Scientist: The target is dephospho-CoA kinase from a Candidatus Moranbacteria bacterium: MYKEKIVIGLVGETGSGKDTVAHYLKRRYDVDLLRFSRPLKKTLELFFDQSSKEDQAWLYDVFKERFGEDVLHRGVVQYVAHHNGIMAINGMRMMMDLEFIRSFENSYIMYITAQQKLRWQRVTSRGEKSDDDQTFDEFKKFESTAETEKAIPKIGADADFVIKNEGSMDDLLWQVDDAMKAILKKHR
The starting binder is this nanobody: QVQLQESGGGLVQAGGSLRLSCAASGITFRRSFLAWYRQTPGKQRERIAIIFSSGSTNYVDSVKGRFTISRDDAKNTMYLQMNSLIPEDTAVYYCNLKRYTFAGLLDFWGRGTQVTVSS

This is the structural model for those sequences.
Amino acid sequence: MYKEKIVIGLVGETGSGKDTVAHYLKRRYDVDLLRFSRPLKKTLELFFDQSSKEDQAWLYDVFKERFGEDVLHRGVVQYVAHHNGIMAINGMRMMMDLEFIRSFENSYIMYITAQQKLRWQRVTSRGEKSDDDQTFDEFKKFESTAETEKAIPKIGADADFVIKNEGSMDDLLWQVDDAMKAILKKHR
Amino acid sequence: QVQLQESGGGLVQAGGSLRLSCAASGITFRRSFLAWYRQTPGKQRERIAIIFSSGSTNYVDSVKGRFTISRDDAKNTMYLQMNSLIPEDTAVYYCNLKRYTFAGLLDFWGRGTQVTVSS
């Protein structure tokens, strides 16, 4: 079936509900969910029952040294070239990831966010991090200094759609549906 | 047929300047990552500067502040302005075009131009 391919970059801070949005996109719109790190995870799983984040990070460093800093972007391109429909790419952390997504002709950036204090409350109450006693000041410092986090608001400032996860689940999903209606209308 | 052609290389004294050009034919710069690499004998090719379609740039530390990458998409040409050259800048310089597409990666290279910086 000939379908126009569409790439959606998902970006969001810790505690924003980005994964909830990703799963809704898959369930409601049949969107393929991708992560930049998926090829690393799959490679390790050829040899081990599970892979740790530490092992994935180590393998990334090895691949980057041998094959270049765009090795994970190459992995996404390989997938996109062999699949049709709408693909959502999760795990945007750096400005180069934004430039990569924008290189595709039919591409969009969806920024899922919420007030920082609310996100902190969600993280500490759900145990998403191993440190359940993290203070709000520690959370703020982490987000402003960590390489994996500090570019996210800059990427979000260039987003095509901003989804604010600050209310009910219904309010969240309405915003996602509104964004998807706009996207699908452009590609009828 | 896609071709990238570098020009502007040559011999220059330390402290001098050169401007490299890379002209493309058979492909436009639309949605493309453009970069300059350099290679000395016995070493791997090194990306020293990159410019995105947005105009954003990145440089390796060894050239930051001395080299400026730019692109002119209307002329289908990218440039590398090299100032305050030192003998360690002696290398073959390559232009590179990458484009990530729904059909795959497009990855084209020029043939290279020699830059020699004498002390």
Where do they meet?

Colleague: Mainly on target helices bearing Arg74, Val77, Glu99 and Phe100, with acidic Glu69 and Asp70 to one side and a hydrophobic patch around Val7, Val80 and Phe104 to the other. Numbering is sequential along each chain, not an antibody scheme. All structures and binding outcomes here are computed, and none is measured.

Scientist: Call the best binder so far the template. What does a mutant do with valine in place of its Phe52 and isoleucine in place of Thr101?

Colleague: It ranks far lower, with no reliable placement on the target. In the template, Phe52 of CDR2 rests against target Met96 and Glu99, while Thr101 of CDR3 only grazes the surface. Valine may be too short to replace the ring, but either change could be responsible.

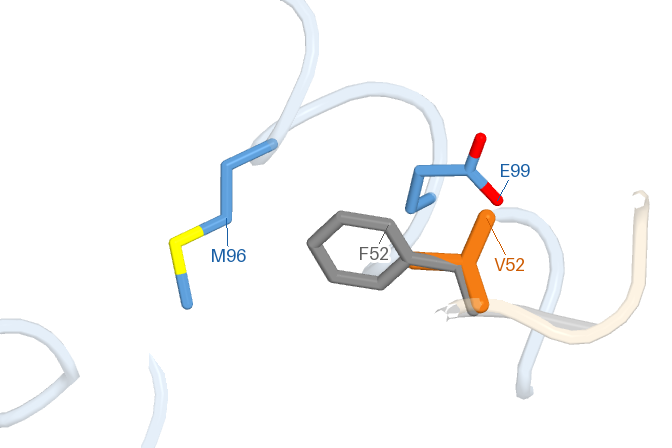
Valine in place of Phe52, overlaid on the template's pose near target Met96 and Glu99, with old side chains gray, new ones orange and target residues blue. Here and below, any dashes link polar atoms that lie close in one sampled model; some don't hold up in repeat predictions, and the text doesn't count them.

Scientist: What about aspartate in place of Phe102, in CDR3?

Colleague: That is a large predicted loss, and the pose becomes uncertain. Phe102 lies against target Ile6, Val7, Val80 and Phe104, and its backbone hydrogen-bonds to Lys5. Aspartate probably gives up that hydrophobic contact while bringing a charge that is costly to bury.

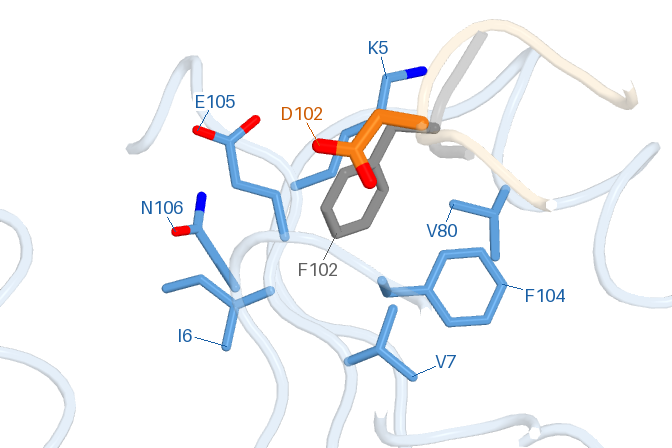
Aspartate in place of Phe102, near target Lys5, Ile6, Val7, Val80 and Phe104.

Scientist: And arginine in place of both Lys98 and Tyr100, in the same loop?

Colleague: Predicted affinity falls steeply, with no dependable pose. Lys98 already sits near the like charge of target Arg74, while Tyr100 hydrogen-bonds to target Asp70 and covers Val77 and Phe100. The mutant plausibly keeps the repulsion and adds charge where a ring fits, though the effects can't be separated.

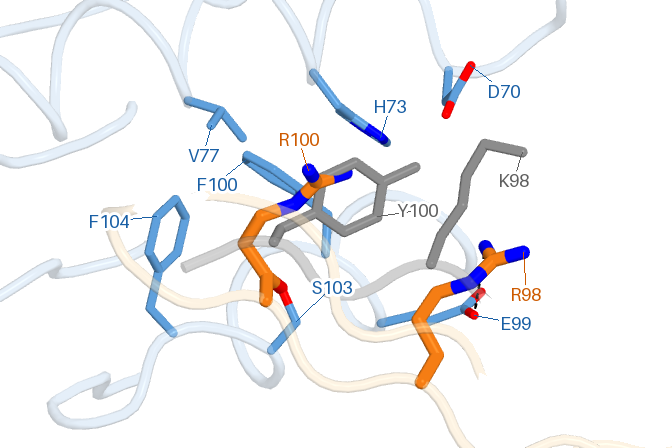
Arginines in place of Lys98 and Tyr100, near target Asp70, Val77 and Phe100.

Scientist: How does isoleucine in place of Ser54, in CDR2, fare?

Colleague: It is predicted to impair binding. Serine's hydroxyl hydrogen-bonds to target Glu99; isoleucine leans on that residue and bonds only through its backbone. The binder's Ser53 picks up a bond to Glu99, but Arg30 and Arg31 in CDR1 lose polar links to the target. A small polar side chain seems better suited beside this carboxylate.

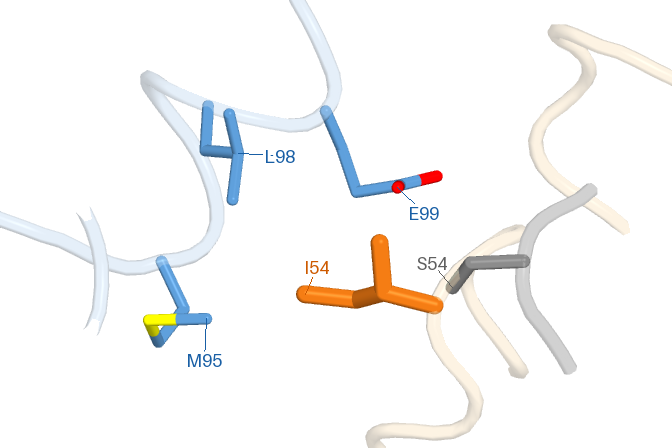
Isoleucine in place of Ser54, near target Met95, Leu98 and Glu99.

Scientist: Suppose CDR3 has serine in place of Gly104 and tyrosine in place of Leu105.

Colleague: The mutant ranks lower. Tyrosine keeps leucine's contact with target Arg74 and adds a hydrogen bond to Asp70, while serine, like glycine, only brushes Val77. However, the binder's Arg30 loses its salt bridge to target Glu105, and its Phe33 leaves target Phe100. The new bond may not repay those losses.

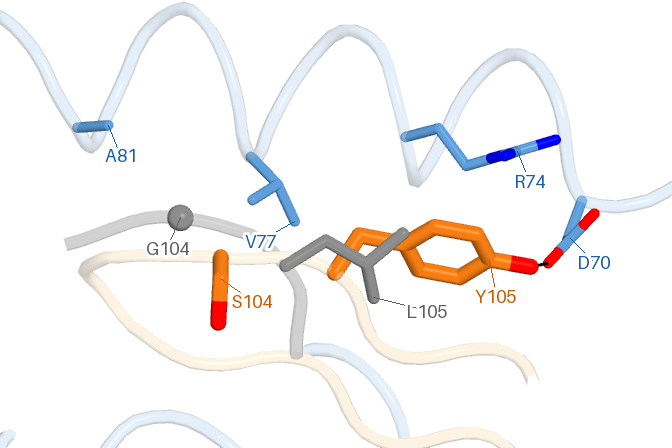
Serine in place of Gly104 and tyrosine in place of Leu105, near target Asp70, Arg74, Val77 and Ala81.

Scientist: What happens with asparagine in place of Arg31 and tyrosine in place of Phe52?

Colleague: Together they give a large predicted loss and no trustworthy pose. Arg31 hydrogen-bonds to the target backbone at Arg102 and Phe104, which shorter asparagine may not reach. Tyrosine adds a hydroxyl to the ring beside target Met96 and Glu99, but its own effect is hidden in this pair.

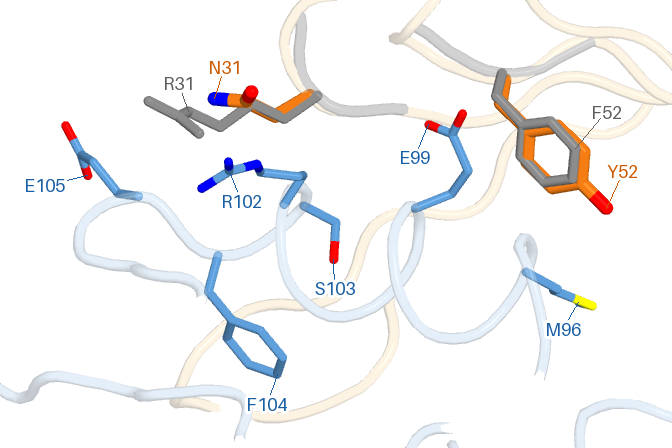
Asparagine in place of Arg31 and tyrosine in place of Phe52, overlaid on the template's pose near target Met96, Glu99, Arg102 and Phe104.

Scientist: And methionine in place of Phe33, in CDR1, with tyrosine in place of Phe102?

Colleague: Predicted affinity falls. Methionine stays by target Glu99 but trades Phe100 for Met96. Tyrosine still meets target Lys5 and Phe104, yet loses Ile6, Val7, Val80 and the backbone bond to Lys5. Its hydroxyl may suit that greasy patch poorly, although methionine could contribute too.

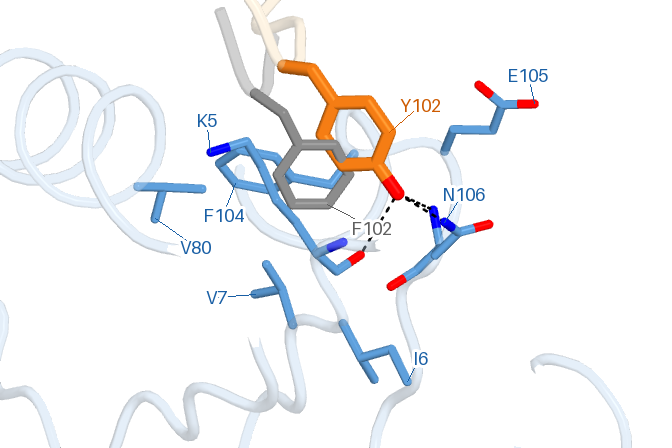
Tyrosine in place of Phe102, near target Lys5, Ile6, Val7, Val80 and Phe104.

Scientist: What does phenylalanine in place of Lys98 do?

Colleague: It is predicted to improve binding, and this mutant becomes the template. The ring only skims target Asp70 and Arg74, so the benefit probably comes from removing a positive charge beside Arg74. The binder's Tyr100 now settles against target His73 and Arg74, and its framework Arg47 switches its salt bridge from Glu69 to Asp70.

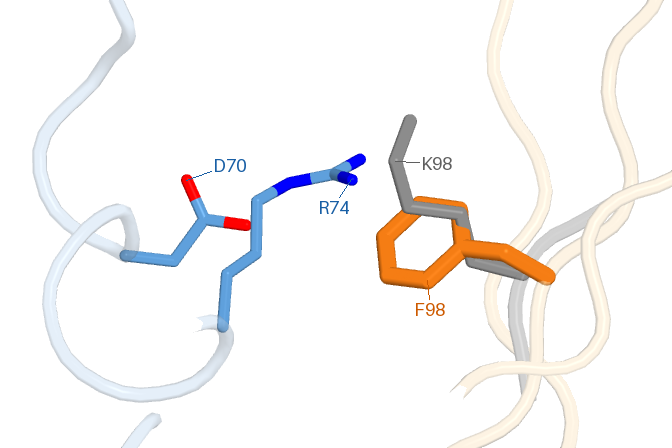
Phenylalanine in place of Lys98, near target Asp70 and Arg74.

Scientist: On that template, what about tyrosine in place of Phe33 and arginine in place of Ser53?

Colleague: The pair brings a predicted gain, and both changes carry forward. Ser53 hardly reaches target Glu99, whereas arginine lies along it, forms backbone hydrogen bonds with it and also bonds to Ser103. Tyrosine touches those target residues more lightly than phenylalanine does. The contacts point toward arginine, but this mutant alone can't assign credit.

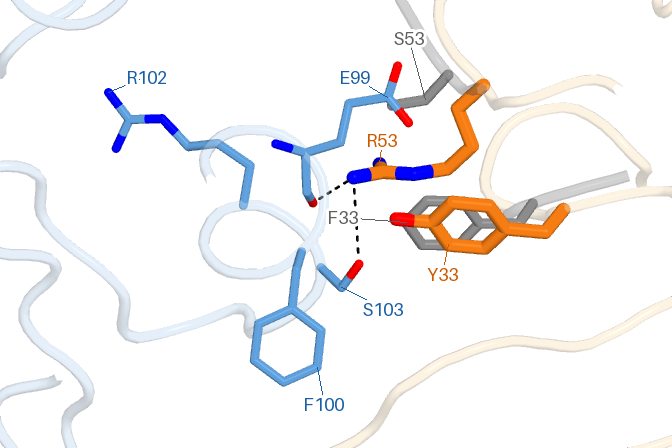
Tyrosine in place of Phe33 and arginine in place of Ser53, near target Glu99, Phe100 and Ser103.

Scientist: And tryptophan in place of Leu105?

Colleague: Predicted affinity falls sharply, and the binder has no convincing placement. Leucine now makes only glancing contact with target Arg74 and Val77, so little direct contact is at stake. The bulky indole may crowd the helix or distort CDR3.

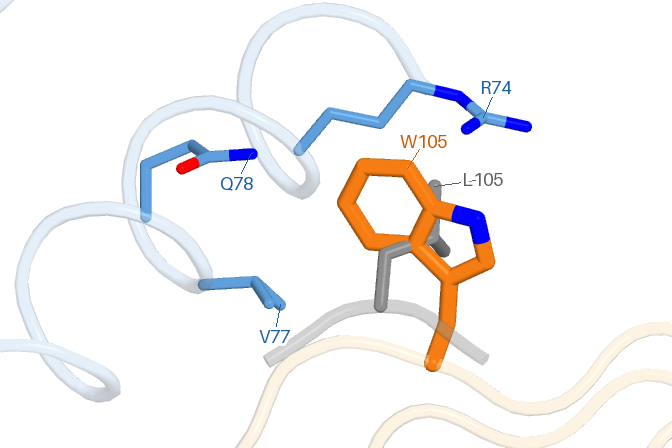
Tryptophan in place of Leu105, near target Arg74, Val77 and Gln78.

Scientist: How about serine in place of Tyr33 with phenylalanine in place of Arg53?

Colleague: That ranks lower than the template. Serine makes no lasting contact with the target. Phenylalanine rests against target Arg102 and Ser103 but loses arginine's hydrogen bonds to Glu99 and Ser103. The binder's Arg30 and Arg31 regain some links, apparently too little to offset the weaker hold around Glu99.

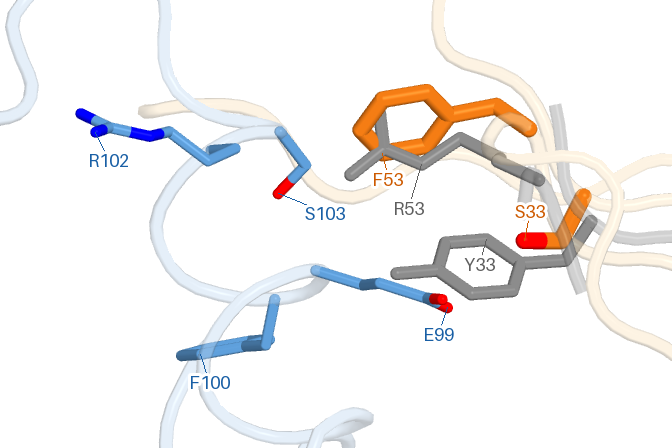
Serine in place of Tyr33 and phenylalanine in place of Arg53, near target Glu99, Arg102 and Ser103.

Scientist: What if the only change is serine in place of Arg53?

Colleague: The result is a predicted loss. Serine still hydrogen-bonds to target Glu99, but no longer lies along it or reaches Ser103. With the binder's Tyr33 held constant, this isolates arginine's contribution, which probably comes from its length and hydrogen bonding together.

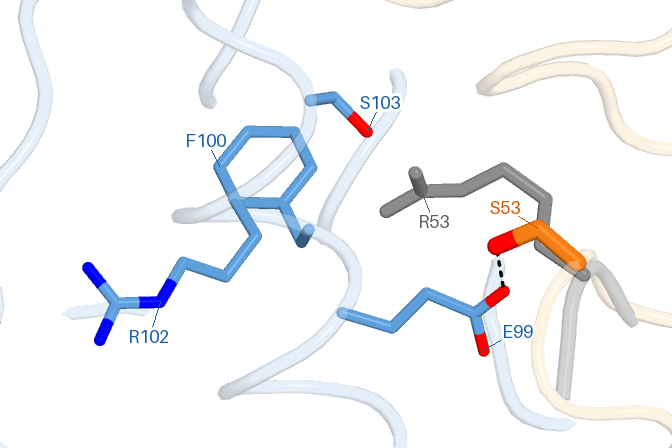
Serine in place of Arg53, near target Glu99 and Ser103.

Scientist: What about tyrosine in place of Phe52 with glutamate in place of Asp107, in CDR3?

Colleague: Predicted affinity rises, and both changes join the template. Tyrosine gives up target Met96 but keeps Asp70 and Glu99 and adds a hydrogen bond to Glu69. Asp107 has no stable partner in the preceding template, while the longer glutamate forms a salt bridge with target Arg74. The binder's Arg47 and Asn58 also engage Glu69. Either change may help, and the earlier loss with Tyr52 may reflect its pairing with Asn31.

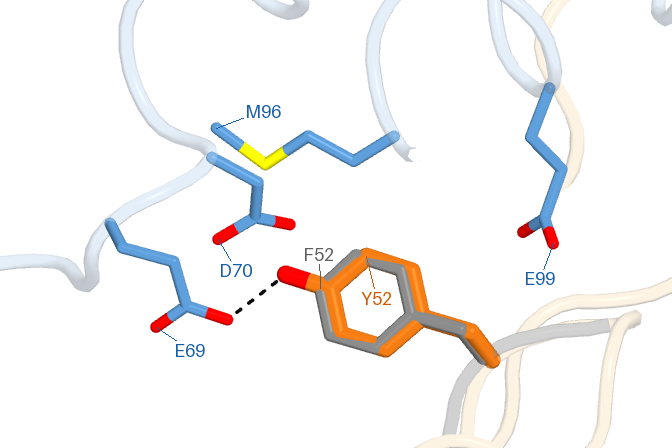
Tyrosine in place of Phe52, near target Glu69, Asp70, Met96 and Glu99.

Scientist: And phenylalanine in place of Tyr100 with isoleucine in place of Leu105?

Colleague: Those are predicted to impair binding. The new ring keeps target His73, Arg74, Val77 and Phe100 but loses Ser103, while isoleucine sits closer to Arg74 and Val77 than leucine does. Elsewhere, the binder's Tyr33 loses a hydrogen bond to target Glu99, and its Arg47 approaches the like charge of Arg74. A shift in the fit could explain the result.

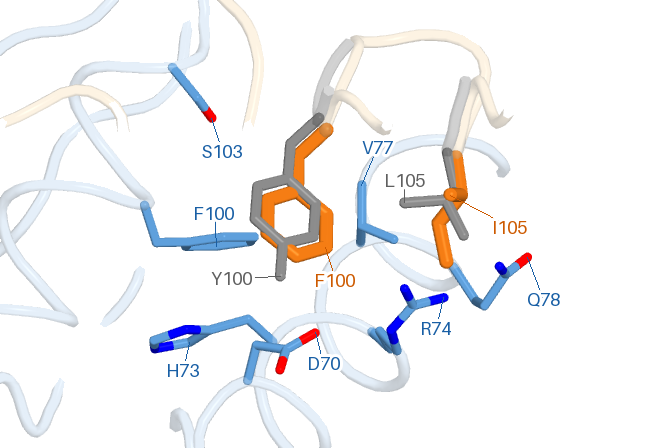
Phenylalanine in place of Tyr100 and isoleucine in place of Leu105, near target His73, Arg74, Val77 and Ser103.

Scientist: Suppose we take phenylalanine in place of Tyr52 and serine in place of Gly104.

Colleague: The mutant ranks far lower, and its pose is unreliable. Phenylalanine lacks the hydroxyl that bonds to target Glu69, but earlier templates manage without it. Serine may also matter, since glycine, just touching target Val77 and Ala81, could allow a tight approach or an unusual backbone turn.

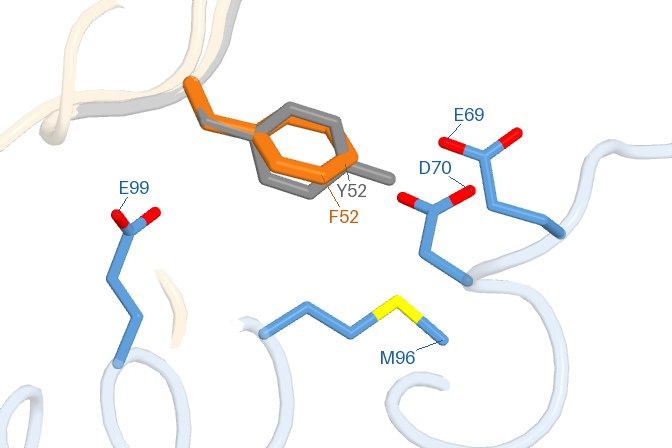
Phenylalanine in place of Tyr52, overlaid on the template's pose near target Glu69, Asp70 and Glu99.

Scientist: What of leucine in place of Ile50, in CDR2, and arginine in place of Gly104?

Colleague: They produce a large predicted loss. Both positions touch the target only lightly before and after, 50 near Asp70 and 104 near Ala81, so their own contacts explain little. The binder's Arg47 and Tyr52 both lose their bonds to target Glu69, suggesting that the interface shifts.

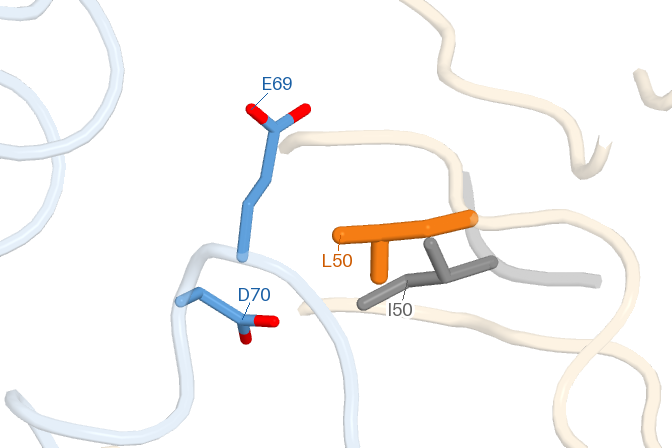
Leucine in place of Ile50, near target Glu69 and Asp70.

Scientist: Which design ranks highest overall?

Colleague: The template carrying Tyr33, Tyr52, Arg53, Phe98 and Glu107. It ranks far higher than the start, with a confidently predicted interface: QVQLQESGGGLVQAGGSLRLSCAASGITFRRSYLAWYRQTPGKQRERIAIIYRSGSTNYVDSVKGRFTISRDDAKNTMYLQMNSLIPEDTAVYYCNLFRYTFAGLLEFWGRGTQVTVSS

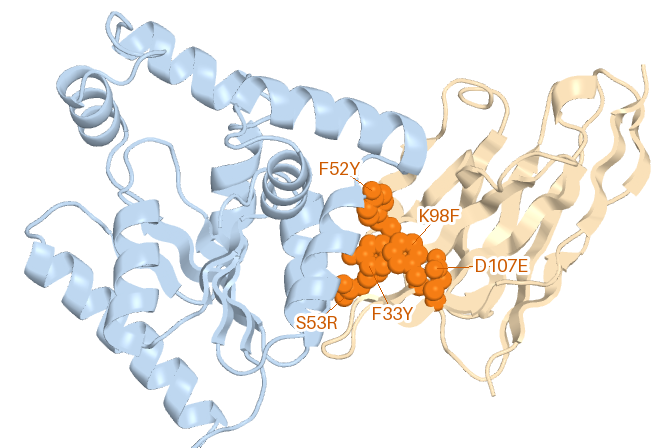
The final complex, with the target pale blue, the binder pale orange and side chains that differ from the start as orange spheres.

Scientist: So what does this target want from a binder?

Colleague: The predictions favor aromatic rings in CDR3: Phe102 against the target's Val7, Val80 and Phe104, and Tyr100 across its His73, Arg74, Val77 and Phe100. Near target Arg74, they favor an uncharged residue at binder position 98 and an acid long enough to reach from 107.

The target's acids suit hydrogen-bond donors and positive charge. The binder's Tyr33, Arg53 and Ser54 surround Glu99, while its Arg47, Tyr52 and Asn58 hold the Glu69 and Asp70 loop. Support for Tyr33, Tyr52 and Glu107 comes only from paired changes.

The predictions disfavor aspartate at binder position 102, positive charge at 98, isoleucine at 54, serine at 53 and tryptophan at 105. They also lean toward keeping Gly104, since every mutant replacing it ranks lower, though each carries another change too.